A helical minibinder against a DUF2849 domain-containing protein

The surface covered by the binder lay on a DUF2849 domain-containing protein from Alphaproteobacteria. It comprised a short turn between two strands, a neighbouring valine-glycine loop, and helical stretches bearing charged side chains. The binder, a 70-residue miniprotein, met this surface with its first two helices. All structures and changes in binding described here were computed, and none was measured experimentally.

Target sequence: MAAALTTKAILTANDVRNGDVVFWTEDQTWSLSIDDAAIGYGTEETDRLTEVGTLAEAANTVVGAYLVALKPEESNARTPVKLREVRRLAGPSIDFAQAA

Starting binder sequence: SSEYEREQLRKFLKLAYNMEDIMEEARETDSPEEKAQLIKTLRKFMKVLENRFPHISVAKPKKELAELEQ

The two are predicted to dock like this:
């Protein structure tokens, strides 16, 4: 009950070709921008997003498809609940990439 | 060329950094079921790294994954 009432999520993954963090959109495409992400509300919509992720992994388009929980704000803002997901949006720092 | 090698490394690192985030979550969870699912996801990332970047060493993420699987 409580999980269904608070469930607000988007589908994210990594593009297998280039490693980019990508988000599933209402246009049935993967976007680099979280602002384009399709938001699922409640159990039914989030289950459909999960299935999209499963199919995209089976098609070898993305890897690590999973749902990111969003804060239940009034706005259409797509603010992840977990700090790790906020950091993932920022990507590796330029210093990490150059040091490698 | 060195530009090609740098580009390949950037792609590799984007995936490897996401693996590190997943590994940290797996270390922190108290749920054996969640941990098992996270490890399954990490194995998928490892296969992608090995298949797409055969000339870049996976020794570090492989060691970390092995430690997590213990």
């Amino acid at each position: 009950m409580a999980a269904a009432l608070t469930t607000k999520a988007i589908l994210t993954a990594n593009d297998v070709r280039n490693g980019d963090v990508v988000f599933w959109t209402e246009d049935q495409t993967w976007s680099l921008s979280i602002d384009d992400a399709a938001i699922g509300y409640g159990t039914e919509e989030t289950d459909r997003l999960t299935e999209v992720g499963t199919l995209a992994e089976a098609a070898n388009t993305v890897v690590g498809a999973y749902l990111v929980a969003l804060k239940p704000e009034e706005s259409n803002a797509r603010t992840p609940v977990k700090l790790r997901e906020v950091r993932r949006l920022a990507g590796p720092s330029i210093d990490f990439a150059q040091a490698a | 060329s060195s530009e090609y090698e740098r580009e390949q490394l950037r792609k590799f690192l984007k995936l490897a950094y996401n693996m590190e985030d997943i590994m940290e979550e797996a270390r922190e969870t108290d749920s054996p079921e969640e941990k098992a699912q996270l490890i399954k996801t990490l194995r998928k990332f490892m296969k992608v790294l090995e298949n797409r970047f055969p000339h870049i060493s996976v020794a570090k993420p492989k060691k970390e994954l092995a430690e997590l699987e213990q």

In the starting model, K11, K14, L15 and N18 of the binder's first helix lay along the target's N14 to D20 segment, while binder Y17 and E25 reached target P92 and K82. The second helix presented K44, F45, V48 and R52 to target E57, V63, G64 and the same turn. Each variant was compared with its parent, the best design up to that point.

The first variant, F45K, was predicted to bind far more weakly. In the parent, F45 on the second helix rested against target N14, V63 and G64, whereas the lysine variant could not be placed on the target with confidence. A flexible, charged chain is probably a poor substitute for a flat ring on this uncharged patch.

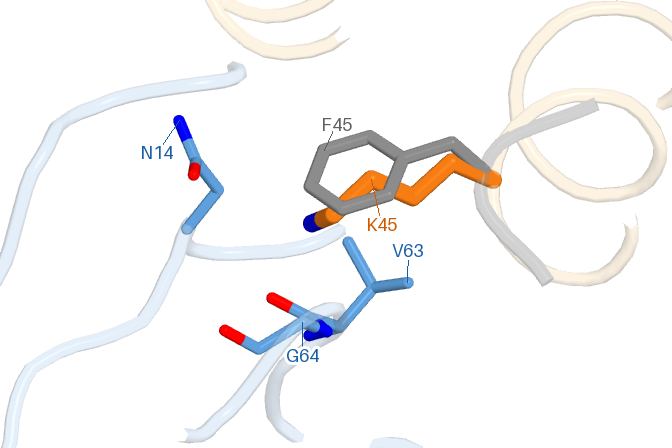
F45K overlaid on the parent's pose near target N14, V63 and G64, with the old side chain gray, the new one orange and target residues blue, as in all close-ups. Here and below, any dashes link polar atoms that lie close in one sampled model; the text follows the consensus of the predictions, so the two can differ.

Changing L9D and E24K together, both in the first helix, gave a binder predicted to bind more weakly. Position 9 had no consistent target contact as either residue. Binder E24 had grazed target R84, while the new lysine lay close to target R87, and the binder shifted its position. Repulsion between the two positive charges is a plausible cause, although the effect of L9D could not be separated from it.

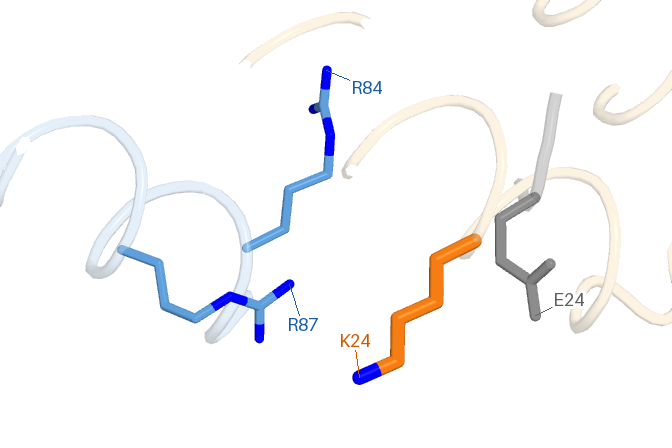
The E24K change beside target R84 and R87.

V48T, in the second helix, was also predicted to bind more weakly. The valine had packed against target V63, and with threonine the placement of the binder became uncertain. The two side chains have nearly the same shape, which suggests that the cost came from putting a hydroxyl where a methyl group had met a nonpolar partner.

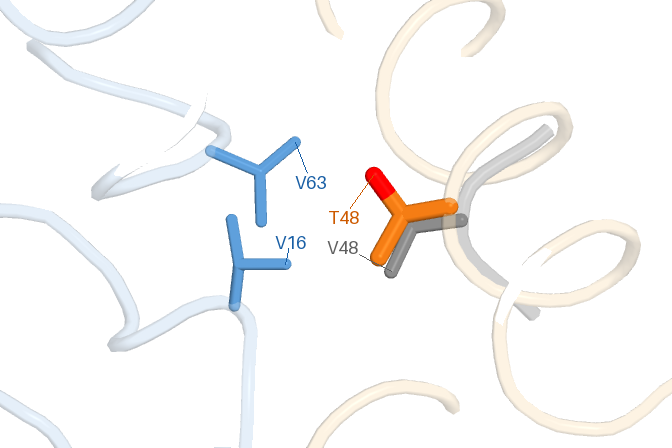
The V48T change beside target V16 and V63.

With L15A, the binder was expected to bind much more weakly. L15 had reached from the first helix to target N14 and G19, and the alanine variant had no reliable bound arrangement. Glycine leaves the target backbone exposed, and a leucine-sized side chain was probably needed to cover it.

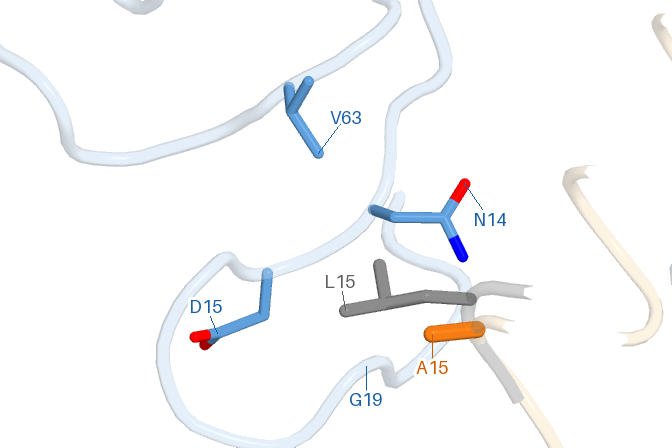
L15A overlaid on the parent's pose, with target N14, D15, G19 and V63.

The variant combining L13F and K44L was predicted to bind far more weakly. Binder L13, in the first helix, had only brushed target F96, while K44, in the second, had packed against target E57 and formed a salt bridge with it. The variant's position on the target was unresolved. Leucine cannot pair with a carboxylate, but the bulkier ring at position 13 may also have contributed.

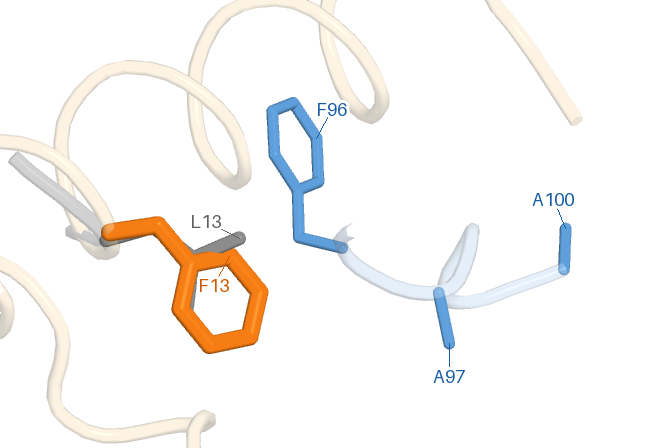
The L13F change beside target F96, A97 and A100.

L9R was predicted to bind more tightly and became the new parent. The leucine had made no lasting contact, and the arginine just reached A100, the target's last residue. Elsewhere, binder R52 lost its hydrogen bond to the backbone of target V16. These small differences did not explain the gain.

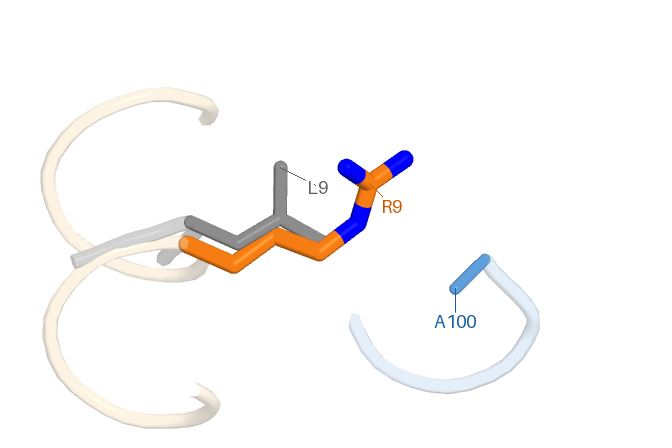
The L9R change beside target A100.

The next change, N18S in the binder's first helix, gave a variant modelled as binding more tightly, and it was retained. The asparagine had lain against target N14 and R88, with a hydrogen bond to the arginine. Serine made a hydrogen bond to target N14 instead. A shorter polar side chain may have fitted this space more easily while still finding a partner.

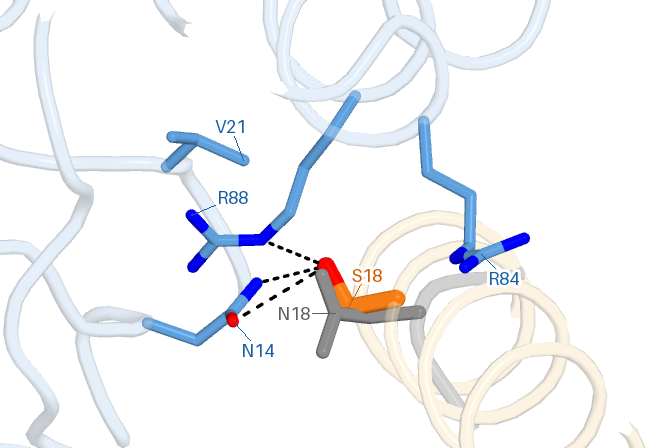
The N18S change among target N14, V21, R84 and R88.

K44Y was predicted to bind much more weakly. It removed the lysine's salt bridge to target E57, and no dependable complex emerged. Because this change was made alone, it implicated position 44 directly, as the earlier pair containing K44L could not. Both replacements were uncharged, consistent with a need for a positive charge opposite the glutamate.

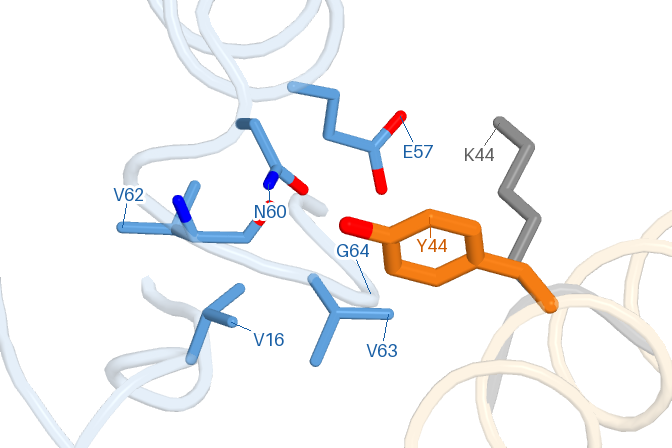
K44Y overlaid on the parent's pose, with target E57 and nearby V16, N60, V62, V63 and G64.

Y17R left predicted binding essentially unchanged, and the parent was kept. The tyrosine, in the first helix, had rested on target P92. Arginine preserved that contact and extended to target S93, while binder D21 lost its packing against target R84. The long arginine side chain could apparently cover the proline about as well as a ring did.

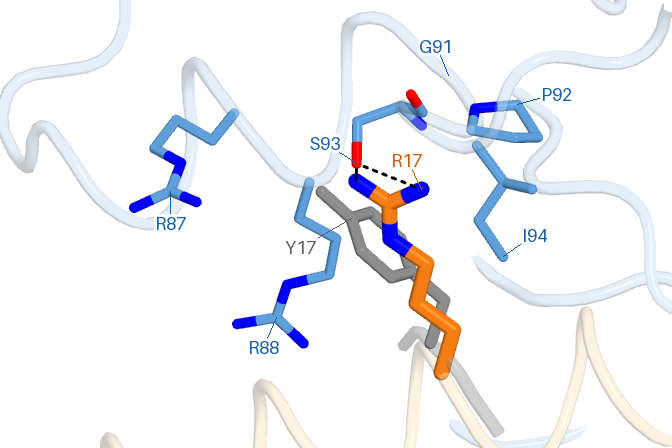
The Y17R change beside target R87, R88, G91, P92, S93 and I94.

When K11L and L15S were introduced together in the first helix, the variant was predicted to bind far more weakly. Binder K11 had lain against target N18, and L15 against target N14 and G19, but the variant's binding position could not be established. The result resembled that of L15A, so shortening residue 15 may have been sufficient. The contribution of K11L remained unknown.

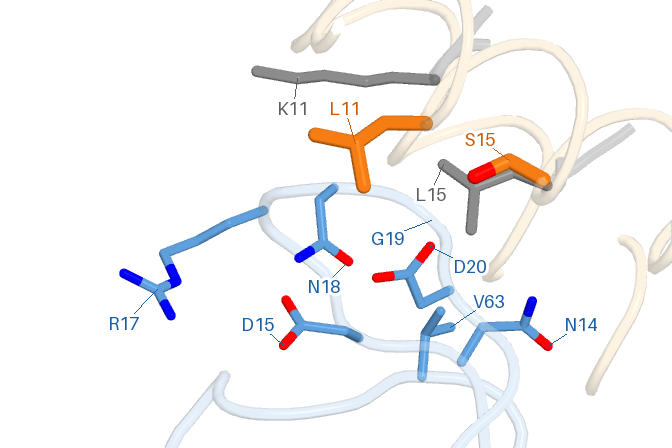
K11L and L15S overlaid on the parent's pose, with target N14, D15, R17, N18, G19, D20 and V63.

The variant E25D was expected to bind about as tightly as its parent and was not carried forward. In the first helix, E25 had touched target K82 and R84 and formed a salt bridge with K82. The shorter aspartate paired with R84 instead, and both acids lay near the like charge of target E85. One ion pair seems simply to have replaced another.

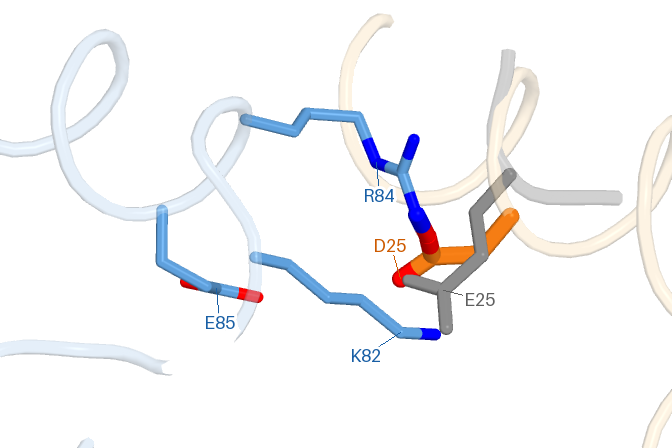
The E25D change beside target K82, R84 and E85.

F45D was predicted to bind far more weakly. The phenylalanine's packing against target N14, V63 and G64 gave way to a complex with no well-defined geometry. Since a negative charge fared as poorly as the positive one tried earlier, the likely problem was the exchange of a ring for a charged group of either sign.

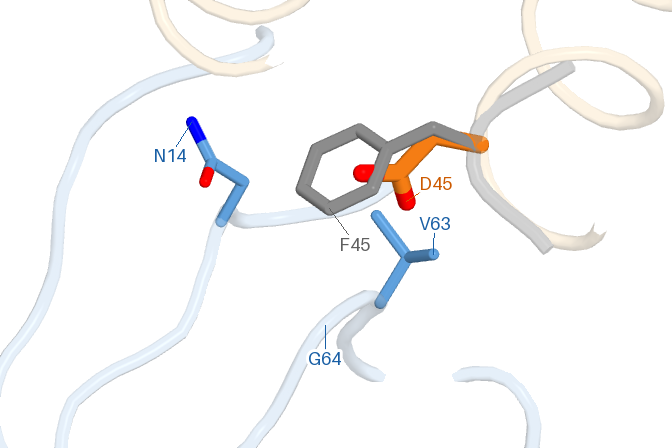
F45D overlaid on the parent's pose, with target N14, V63 and G64.

F45Y, at the same position, was predicted to bind more tightly and became the parent. Tyrosine kept all of the phenylalanine's packing partners and added hydrogen bonds to target N14 and the backbone of target V63. The gain came despite the loss of a salt bridge between binder E34 and target K82. This patch thus appeared to welcome a polar group when it was carried on an aromatic ring.

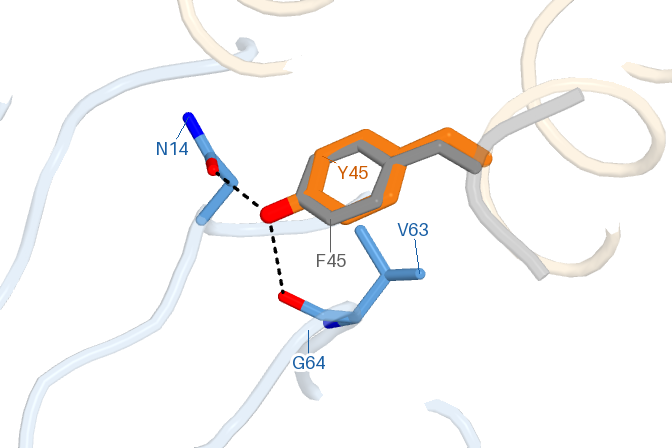
The F45Y change beside target N14, V63 and G64.

The pair L13G and E20Y, both in the first helix, yielded a variant computed to bind more tightly, and both changes were retained. Binder L13 had lightly touched target F96 and A99, and the glycine made similarly marginal contact with target P92 and F96. Binder position 20 had no persistent contact before or after. The clearest difference was at binder D21, which gained a salt bridge and a backbone hydrogen bond with target R84. Removing the leucine may have let the helix settle differently, but neither change was tested alone, so neither could be credited.

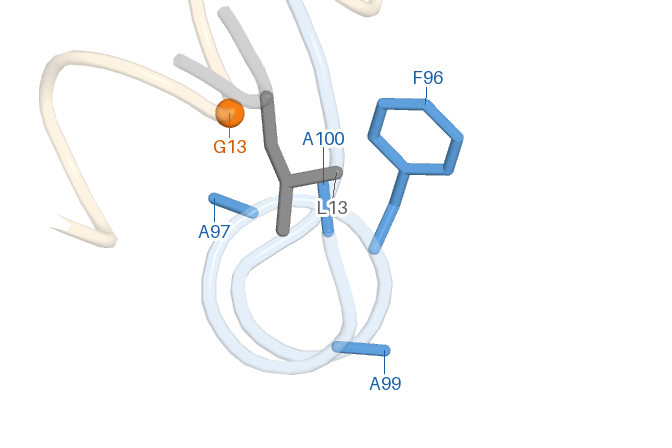
The L13G change beside target F96, A97, A99 and A100.

A16L made no appreciable difference to predicted binding, and the alanine was kept. Neither side chain at this first-helix position made regular contact with the target, so the added bulk presumably had nothing to engage.

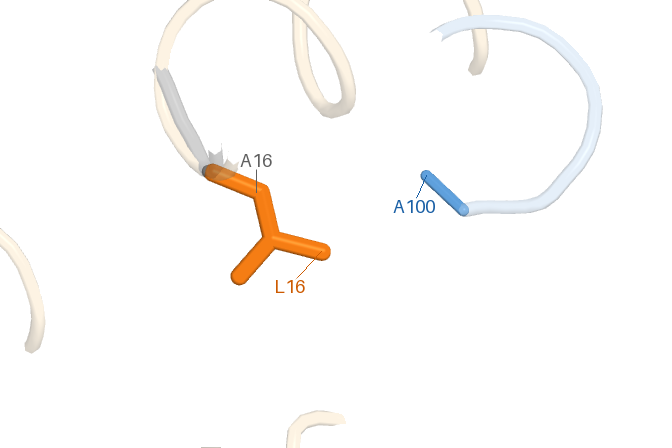
The A16L change, shown with target A100.

With D21N, the binder was predicted to bind more weakly, and the change was dropped. The aspartate had formed salt bridges with target R84 and R88, packed against R88 and made a backbone hydrogen bond with R84. Asparagine only skimmed the two arginines. Binder E25 regained its salt bridge to target K82 and binder R52 its hydrogen bond to the target V16 backbone, while binder V48 lost contact with V16. As asparagine is close to aspartate in size, the missing charge was the most likely cause of the decline.

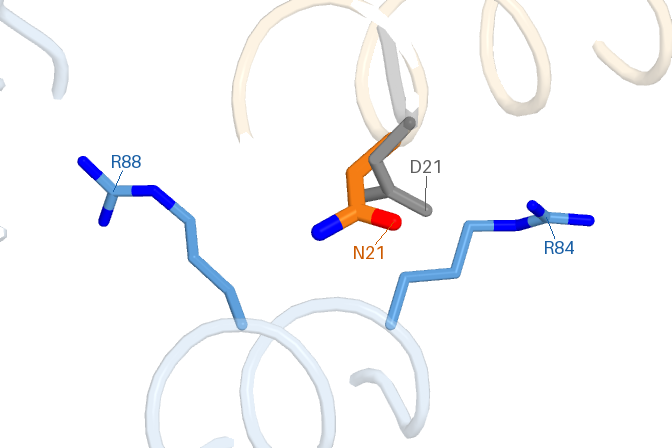
The D21N change beside target R84 and R88.

The best design overall therefore carried L9R, L13G, N18S, E20Y and F45Y. It was predicted to bind far more tightly than the starting design, and its interface was modelled with confidence.

Final binder sequence: SSEYEREQRRKFGKLAYSMYDIMEEARETDSPEEKAQLIKTLRKYMKVLENRFPHISVAKPKKELAELEQ

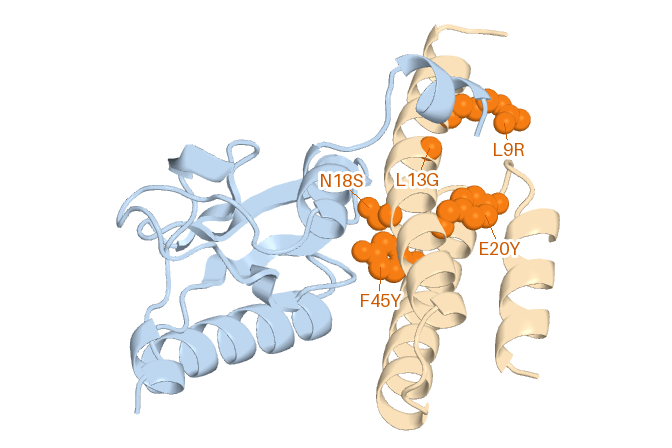
The final complex, with the target pale blue, the binder pale orange and the side chains that differ from the start shown as orange spheres.

Taken together, the predictions favored a closely packed core over target N14, G19, V63 and G64. On the binder, this meant a substantial nonpolar side chain at 15, valine over threonine at 48, and an aromatic ring at 45, preferably tyrosine for its added hydrogen bonds. Serine was preferred to asparagine at 18, where it joined Y45 in hydrogen bonding to target N14.

Around this core, the predictions favored complementary charges, especially lysine at binder position 44 opposite target E57 and aspartate at 21 between target R84 and R88. In the final model, binder E25 and E28 also paired with those arginines, and binder K14 with target D20, although positions 14 and 28 were never varied. Positions 16, 17 and 25 each tolerated the one alternative tried, while the benefit of arginine at 9, and of glycine at 13 together with tyrosine at 20, was less well explained. The changes to avoid, on these predictions, were shortening L15, placing a charge at 45, adding a hydroxyl at 48, neutralizing K44 or D21 and, less certainly, bringing a positive charge near target R87.